# Mutating a nanobody against a cupin domain

The starting design was a 116-residue nanobody (VHH) set against a cupin type-2 domain-containing protein from a Poribacteria bacterium. The target sequence may represent just one domain of that protein.

Target sequence: MTFGTVYINPGQANPRHMHPNCEEIIYILSGRCDHQLGDEWHALEAGMMLRIPRGVDHCARNTGWDAVRMIIAYSAPDRETIFYDD

Starting nanobody: EVQLVESGGGLVQAGGSLRLFCAASGFTVSSYKMAWLRQAPGKRREWVALINPRGRTYYADSVKDRFTISRDNAKNTVSLQMNSLKPEDTAIYFCARNASPNDILWGQGTQVTVSS

Structure prediction before any mutation:
């Protein structure tokens, strides 16, 4: 299992990516974002969480005015990542 | 100069097999995370298979147990053996060196068409 934190400035997004060997849970500590999960988009704000199944492409976009802070957990210690260049 | 060149695509009947090749120049394939992705008409590019520098392999659920990614360090190539092909496997297949979000090297793609 892997724990980490993510910080996204207003107007920024992390790269679209997926993990072939683990699932992911995110929990929003502060701020709000639009989170892609495959073909779906989810509006998230502080106190909400999202489960990202293994192999599903995803990214988080901070369309708000405040920084987004989140806790992330992966089901594996050796997380693998595939990036897309869009 | 670094580049990837895919080959081995073509037309094949459902249930058939095909082997794709990806020749790399300007870098050593065993030092990088190498992947196959595919794009069908009207769809987003999707991941198919991955081999990492340590030699571990991963597959999309839709191709697991039918496709095998491997590499040949002597020829500096990555290949994809595709067995039990289905019409839904029809796509342009791309080889990629997938190092980081700002460092992805793509080949030109090779067309695979599976007829019923």

Residues are numbered sequentially along each chain, not by an antibody numbering scheme. All structures and outcomes here were computed from models of the interface, and none was measured.

The nanobody sat mostly on target loops, using its framework as well as its CDR loops. Much of the interface followed the target's C-terminal stretch. Binder Lys33 in CDR1 formed a salt bridge with target Glu80 and a hydrogen bond to the backbone of Thr81. In CDR3, Asn98, Pro101 and Ile104 lay along target Ile82, Phe83 and Asp85, while framework Leu37 and Trp106 met target Tyr84 and Asp85, respectively.

Nearby, binder Trp47, Leu50 and Tyr58 together covered target Met18, Pro20, Asn21, Glu80 and Ile82. Further salt bridges joined binder Arg56 to target Asp78, binder Asp61 to target Arg54, and binder Arg44 to target Asp39 and Asp57. Arg44 also lay near the like charge of target Arg16.

Each step mutated the working design, meaning the best one found up to that point, and was compared with it.

## Step 1: Lys33Trp and Ile104Lys

Mutating lysine 33 to tryptophan and isoleucine 104 to lysine was predicted to impair binding. The variant could not be placed on the target with confidence, so its contacts are unknown. Tryptophan could not reproduce the salt bridge from Lys33 to target Glu80, and lysine put a charge where Ile104 had packed against target Phe83 and Asp85. Either may have mattered, and both were discarded.

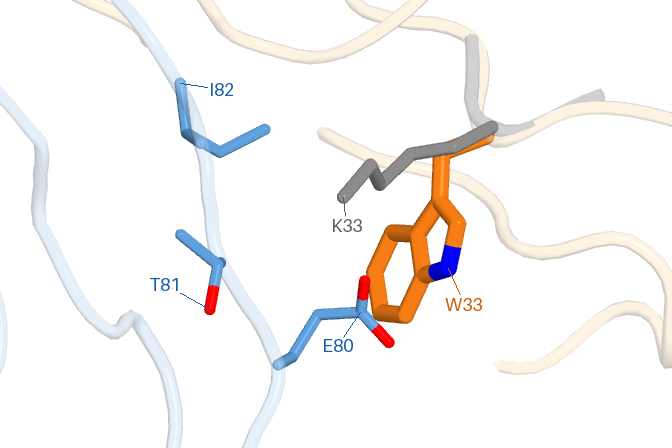
Lys33Trp near target Glu80, Thr81 and Ile82, with the variant laid onto the earlier design's pose; in the close-ups the old side chain is gray, the new one orange and the target's residues blue. Here and below, any dashes link polar atoms that lie close in one sampled model; the description keeps to bonds found in a majority of the models.

## Step 2: Ile104Thr

Changing isoleucine 104 to threonine, in CDR3, was computed to be neutral. Threonine gave up packing on target Phe83 but still touched Asp85 and now hydrogen-bonded to it. Binder Asn52 and Asn102 also gained hydrogen bonds, to target Glu80 and Asp85 respectively. The polar gains may simply have offset the lost nonpolar contact. Ile104 stayed.

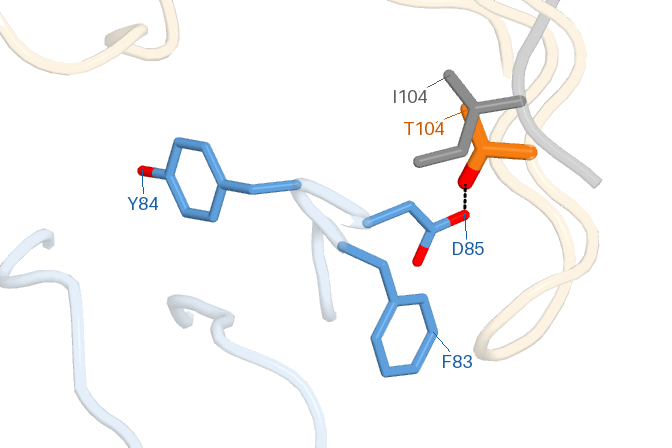
Ile104Thr beside target Phe83, Tyr84 and Asp85.

## Step 3: Tyr59Phe

Mutating tyrosine 59 to phenylalanine left predicted binding about the same. Both rings only grazed target Arg54 from CDR2, so the hydroxyl that distinguishes them apparently contributed little. The working design kept its tyrosine.

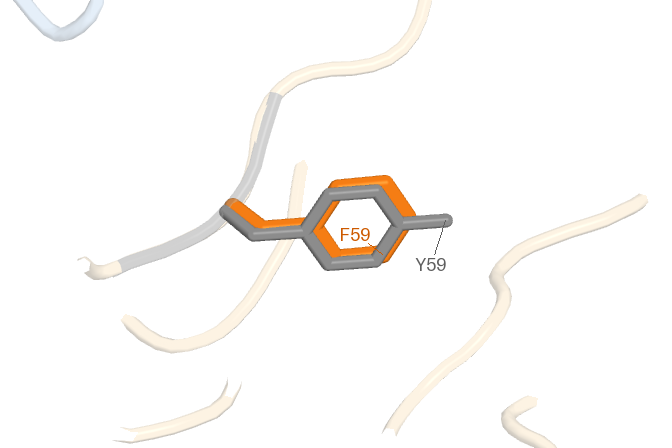
Tyr59Phe, with no target residue close enough to be drawn.

## Step 4: Ser31Asp

The CDR1 mutation of serine 31 to aspartate made no real difference in silico. Neither residue was in steady contact with the target, which left the added charge without a partner. It was not adopted.

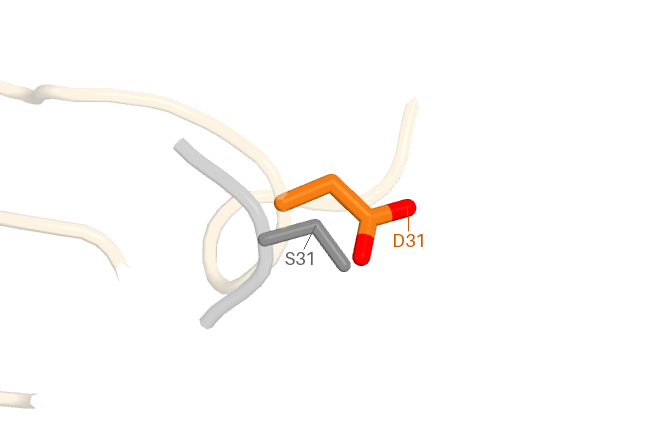
Ser31Asp, with no target residue near enough to show.

## Step 5: Arg56Asn

Replacing arginine 56 with asparagine in CDR2 had little computed effect. The salt bridge to target Asp78 disappeared, and nothing lasting took its place. A salt bridge can be worth little when water competes for both charges, which may have been the case here. Arg56 remained.

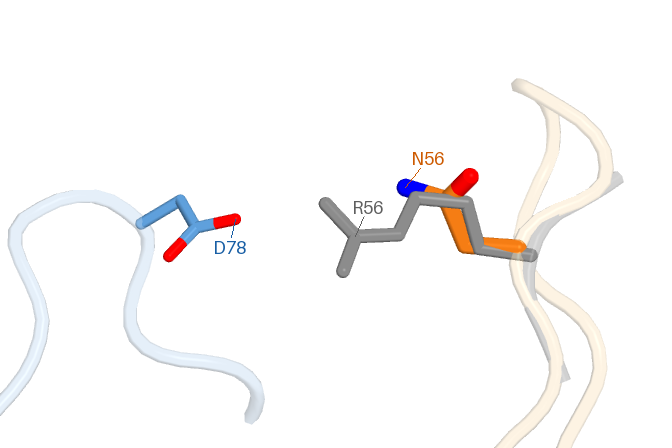
Arg56Asn and target Asp78.

## Step 6: Arg56Ser

A variant with arginine 56 mutated to serine performed on a par with the working design in silico. Serine also failed to hold a contact with the target. Two different replacements had now removed the bridge to target Asp78 at no evident cost, suggesting that it was dispensable. The working design was unchanged.

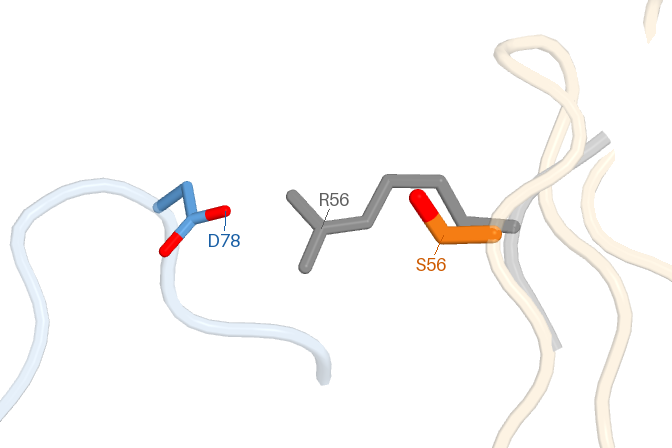
Arg56Ser and target Asp78.

## Step 7: Arg54His and Pro101Ile

Together, binder arginine 54 to histidine and proline 101 to isoleucine were predicted to improve binding. Position 54 in CDR2 had no steady target contact with either residue. In CDR3, Ile101 packed on target Pro15 and Phe83, as proline had. Its branched hydrocarbon may have fitted these nonpolar rings better, or the loop may have benefited from losing proline's constraint.

The framework also engaged further. Binder Arg44 packed on target Arg16, and binder Arg45 formed hydrogen bonds through its own backbone to Arg16 and with the backbone of target Tyr84. This step alone could not divide the credit, and both mutations entered the working design.

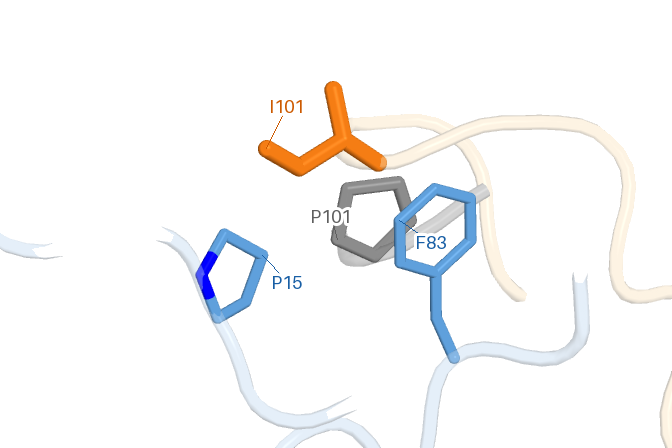
Pro101Ile against target Pro15 and Phe83.

## Step 8: Lys33Tyr and Ile101Tyr

Mutating lysine 33 to tyrosine along with isoleucine 101 to tyrosine was computed to be strongly unfavorable. No reliable pose emerged. The variant lacked the charge that had paired with target Glu80 and carried a larger, partly polar ring where isoleucine had met target Pro15 and Phe83. The two effects could not be separated, and neither mutation was kept.

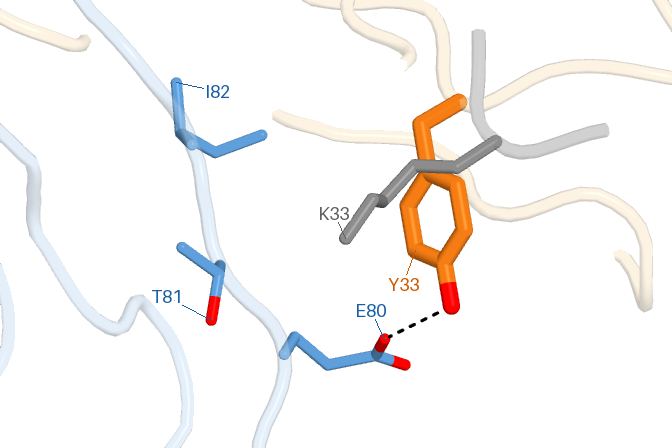
Lys33Tyr near target Glu80, Thr81 and Ile82.

## Step 9: Asn52Arg and Tyr58Leu

The CDR2 pair of asparagine 52 to arginine and tyrosine 58 to leucine underperformed in silico. Arg52 turned a hydrogen bond with target Glu80 into a salt bridge. Leu58, however, reached only Glu80, whereas the tyrosine had also covered target Pro20 and Asn21. Binder Arg44 moved its packing to target Gly38, and the framework contacts gained in step 7 were lost. Aromatic rings stack well on proline, so the smaller leucine is a plausible, though unproven, cause. The pair was dropped.

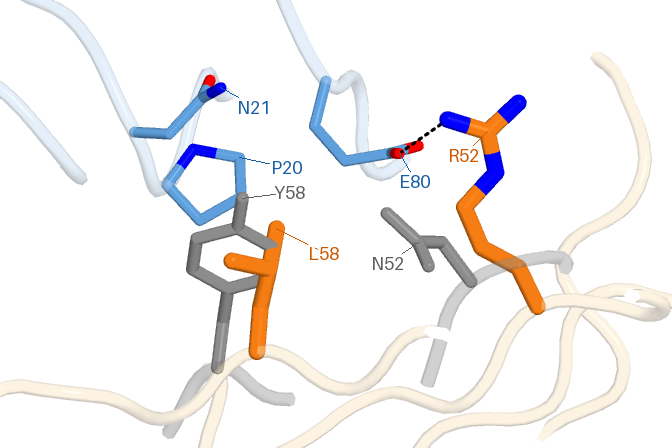
Tyr58Leu and Asn52Arg with target Pro20, Asn21 and Glu80.

## Step 10: Leu50Trp and Tyr58Val

Leucine 50 to tryptophan, combined with tyrosine 58 to valine, was predicted to impair binding severely. The complex could not be modelled with confidence. Tryptophan may have crowded the spot where Leu50 met target Glu80 and Ile82, while valine was probably too short to cover target Pro20 and Asn21. Both original residues stayed.

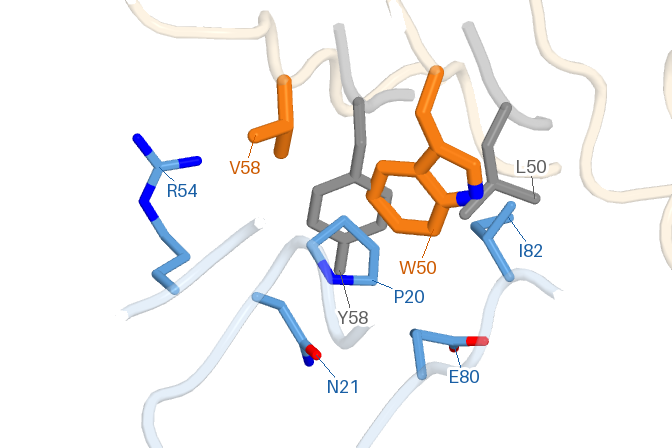
Leu50Trp and Tyr58Val with target Pro20, Asn21, Arg54, Glu80 and Ile82.

## Step 11: Ser100Asp

With serine 100 mutated to aspartate, predicted binding was essentially unchanged. This CDR3 position only brushed target Phe83 before and after, so it seemed to lie at the margin of the interface, where a charge was tolerated. Serine was retained.

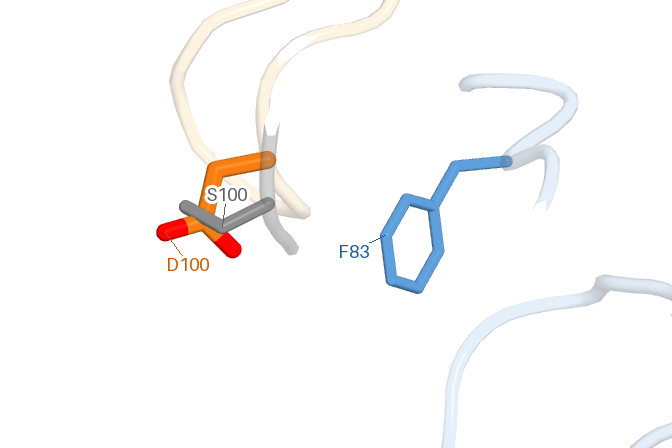
Ser100Asp near target Phe83.

## Step 12: Asn98Phe and Ile101Pro

Mutating asparagine 98 to phenylalanine while returning isoleucine 101 to proline was computed to be unfavorable. Asn98 had packed on target Ile82 and Phe83 and hydrogen-bonded to the Phe83 backbone. Phenylalanine, which has no polar side-chain group, kept only the Ile82 contact. Pro101 touched target Phe83 but missed Pro15.

Binder Tyr59 gained a backbone hydrogen bond to target Arg54, but the framework contacts from step 7 vanished again. Both mutated positions had lost contacts, so neither could be singled out, and the variant was set aside.

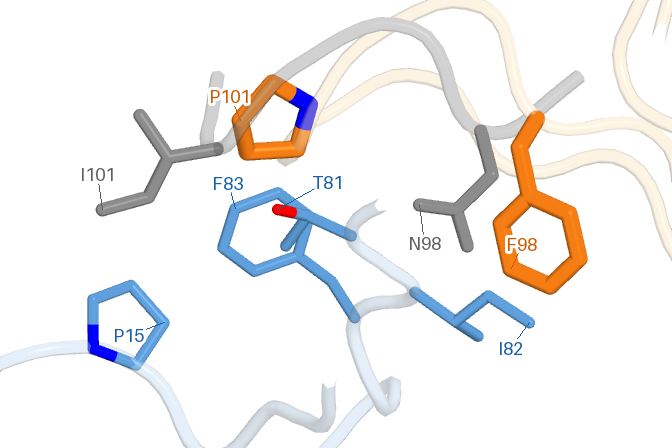
Asn98Phe and Ile101Pro with target Pro15, Thr81, Ile82 and Phe83.

## Step 13: Lys33Glu and Asn98Tyr

A variant combining lysine 33 to glutamate with asparagine 98 to tyrosine underperformed by a wide margin in silico. Its placement on the target was uncertain. In the earlier pose, glutamate would face the like charge of target Glu80, and tyrosine would need room where a small amide had met the target backbone at Phe83. Either could explain the result, and neither was carried forward.

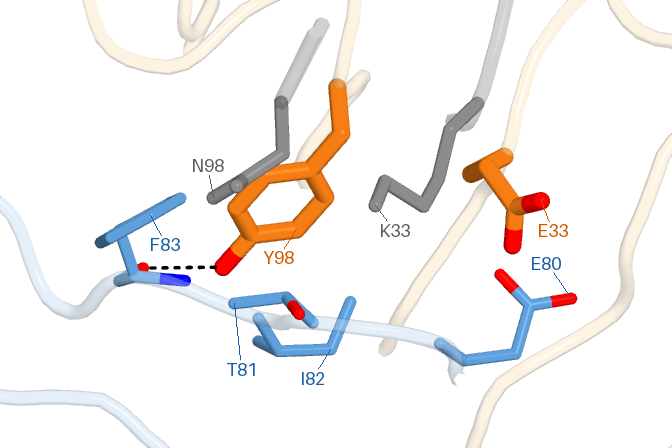
Asn98Tyr and Lys33Glu near target Glu80, Thr81, Ile82 and Phe83.

## Step 14: Ala99Glu

The single mutation of alanine 99 to glutamate was predicted to improve binding. Neither residue made a steady contact with the target, and the only change noted elsewhere was that binder Leu50 stopped packing on target Glu80. The contacts therefore do not explain the gain, although an indirect effect on CDR3 shape is possible. Glu99 joined the working design.

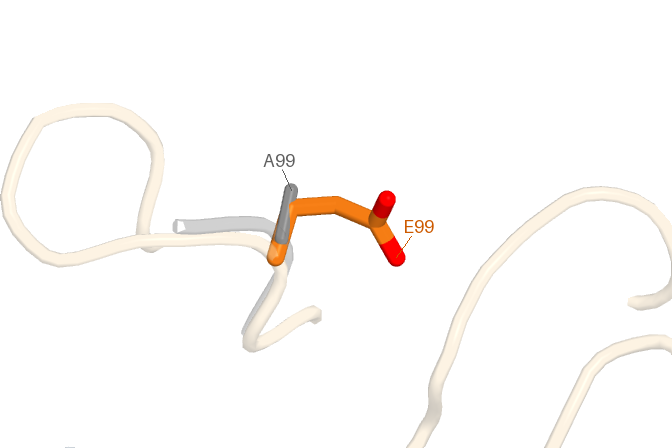
Ala99Glu, with no target residue within drawing range.

## Step 15: His54Arg

Reverting binder histidine 54 to arginine was computed to be neutral. Arginine made only glancing contact with target Asp78, where histidine had no steady partner. The reversion was informative because it separated the mutations of step 7: if position 54 mattered so little, Ile101 probably supplied that earlier gain. His54 stayed in place.

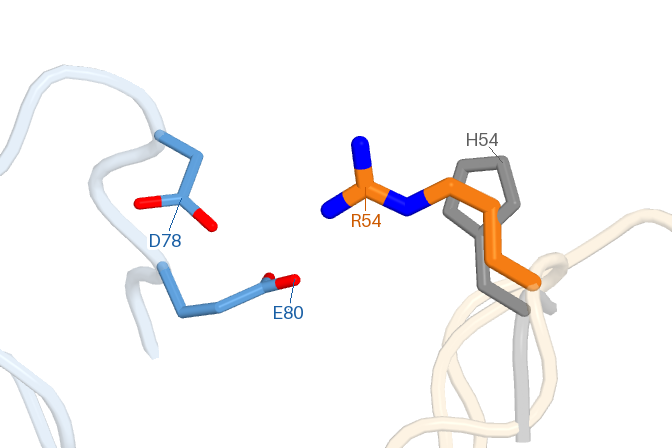
His54Arg near target Asp78 and Glu80.

## Step 16: Asn98Ser and Ile101Tyr

Asparagine 98 to serine, together with isoleucine 101 to tyrosine, was computed to be highly unfavorable. The local contacts looked intact: Ser98 kept the packing on target Ile82 and the hydrogen bond to the Phe83 backbone, and Tyr101 lay on target Pro15 and Phe83.

The differences were elsewhere. Binder Arg44 and Arg45 lost the contacts from step 7, while binder Arg44, Trp47 and Tyr59 gained contacts with target Gly38, Gly55 and Arg54, respectively. This suggests that the nanobody had shifted, perhaps to accommodate the tyrosine, though serine's share is unknown. Both mutations were rejected.

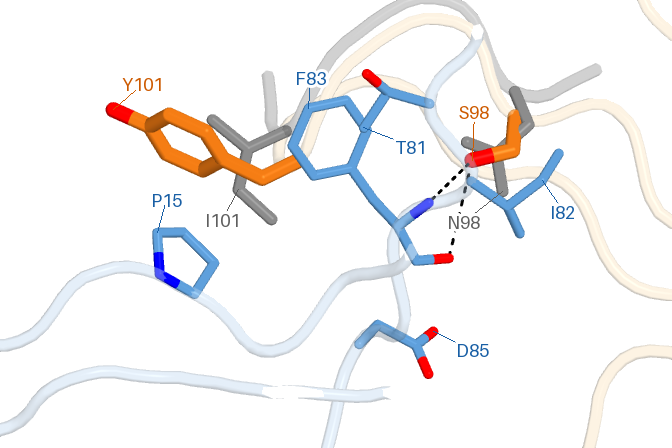
Asn98Ser and Ile101Tyr with target Pro15, Thr81, Ile82, Phe83 and Asp85.

## Step 17: Asn98Trp

On its own, asparagine 98 to tryptophan was predicted to impair binding greatly. No dependable pose was found. Here the loss could be assigned to position 98. The large indole probably could not fit against target Ile82 while preserving the hydrogen bond to the Phe83 backbone, a reading consistent with the phenylalanine and tyrosine variants. Asn98 was kept.

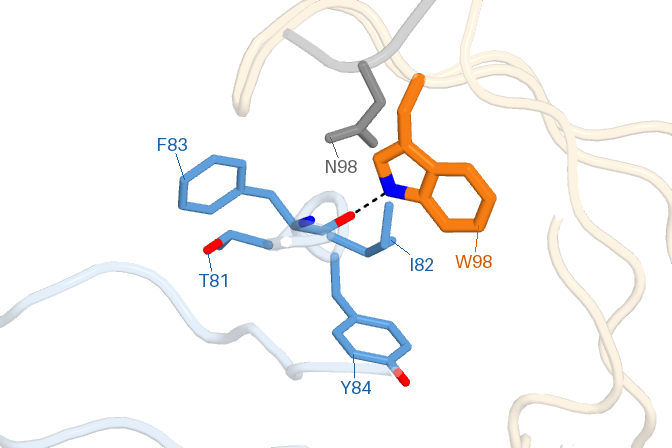
Asn98Trp near target Thr81, Ile82, Phe83 and Tyr84.

## Step 18: Leu50Pro

The variant with leucine 50 mutated to proline far outperformed the working design in silico. Leucine had by then packed only on target Ile82, whereas proline met both Ile82 and Pro20. Neighboring binder Trp47 left Ile82 and instead packed on target Gly55 and hydrogen-bonded to its backbone. The compact nonpolar ring may have let the surfaces settle together more closely, which would also fit the poor result of the Trp50 variant in step 10.

The gain came despite the loss of the salt bridge between binder Lys33 and target Glu80. Pro50 was carried forward.

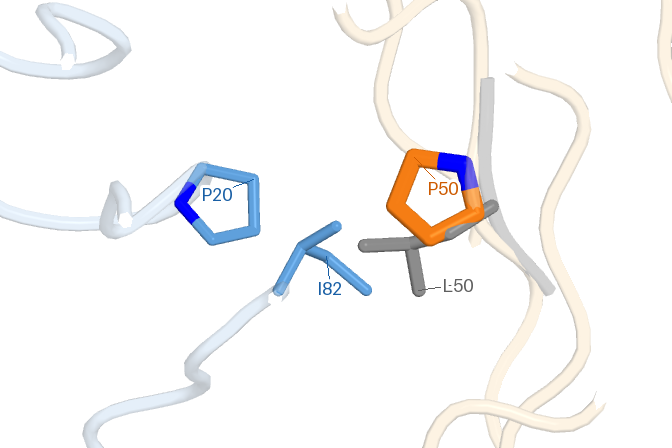
Leu50Pro against target Pro20 and Ile82.

## Step 19: Ile104Phe

Mutating isoleucine 104 to phenylalanine was computed to be unfavorable. The ring packed on target Phe83 and Asp85 just as isoleucine had, and binder Lys33 even regained its salt bridge to target Glu80. These contacts do not account for the loss. Since the smaller threonine had been tolerated, the site may simply have suited a bulky ring less well. Ile104 was retained.

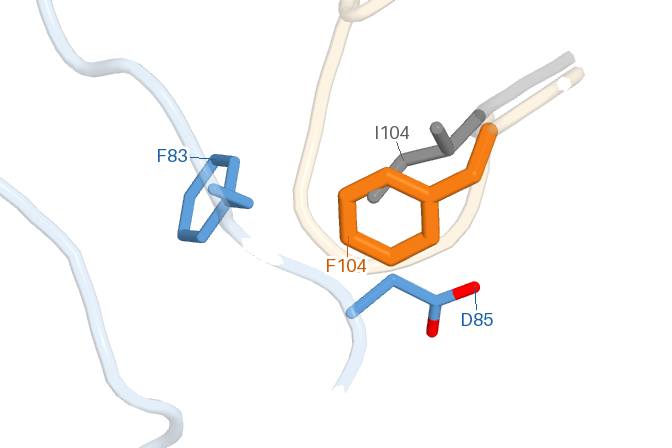
Ile104Phe beside target Phe83 and Asp85.

## The final design

The best design overall was the one from step 18, carrying Leu50Pro, Arg54His, Ala99Glu and Pro101Ile. It was predicted to bind far better than the starting nanobody, and its interface was modelled with confidence.

Final nanobody: EVQLVESGGGLVQAGGSLRLFCAASGFTVSSYKMAWLRQAPGKRREWVAPINPHGRTYYADSVKDRFTISRDNAKNTVSLQMNSLKPEDTAIYFCARNESINDILWGQGTQVTVSS

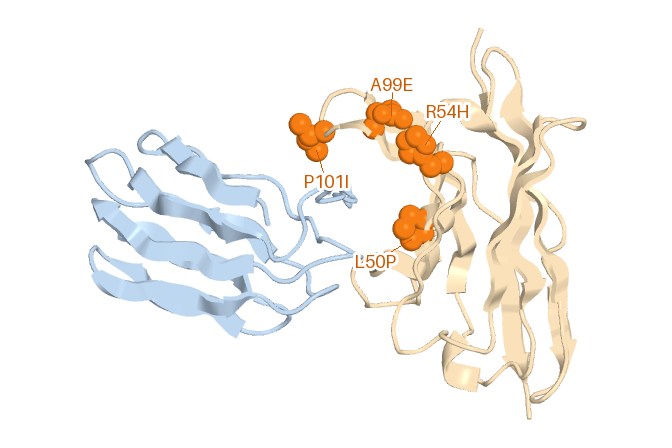
The whole final complex, with the target in pale blue, the binder in pale orange and the side chains that differ from the start as orange spheres.

## What this target wants from a binder

The predictions favored close, mostly nonpolar packing along target Ile82 to Asp85 and around Pro15 and Pro20. On the binder, that meant a compact proline at 50, isoleucine at 101, and isoleucine at 104, where threonine served about equally well. Asn98 supplied a small polar side chain against the Phe83 backbone. Glu99 was also favored, for reasons the contacts did not reveal.

Binder Tyr58 over target Pro20 and Lys33 beside the Thr81 backbone appear worth keeping, although both were changed only in pairs. In the framework, Leu37, Trp47 and Trp106 contributed packing but were never varied. The contacts of binder Arg44 and Arg45 with target Arg16 and Tyr84 appeared with one predicted gain and disappeared in several poorer variants.

The predictions argued against added aromatic bulk, directly at binder positions 98 and 104, and in paired mutations at 33, 50 and 101. They gave little reason to chase salt bridges to target Asp78 or Glu80, and the substitutions tried at binder positions 31, 54, 56, 59 and 100 made little computed difference on their own.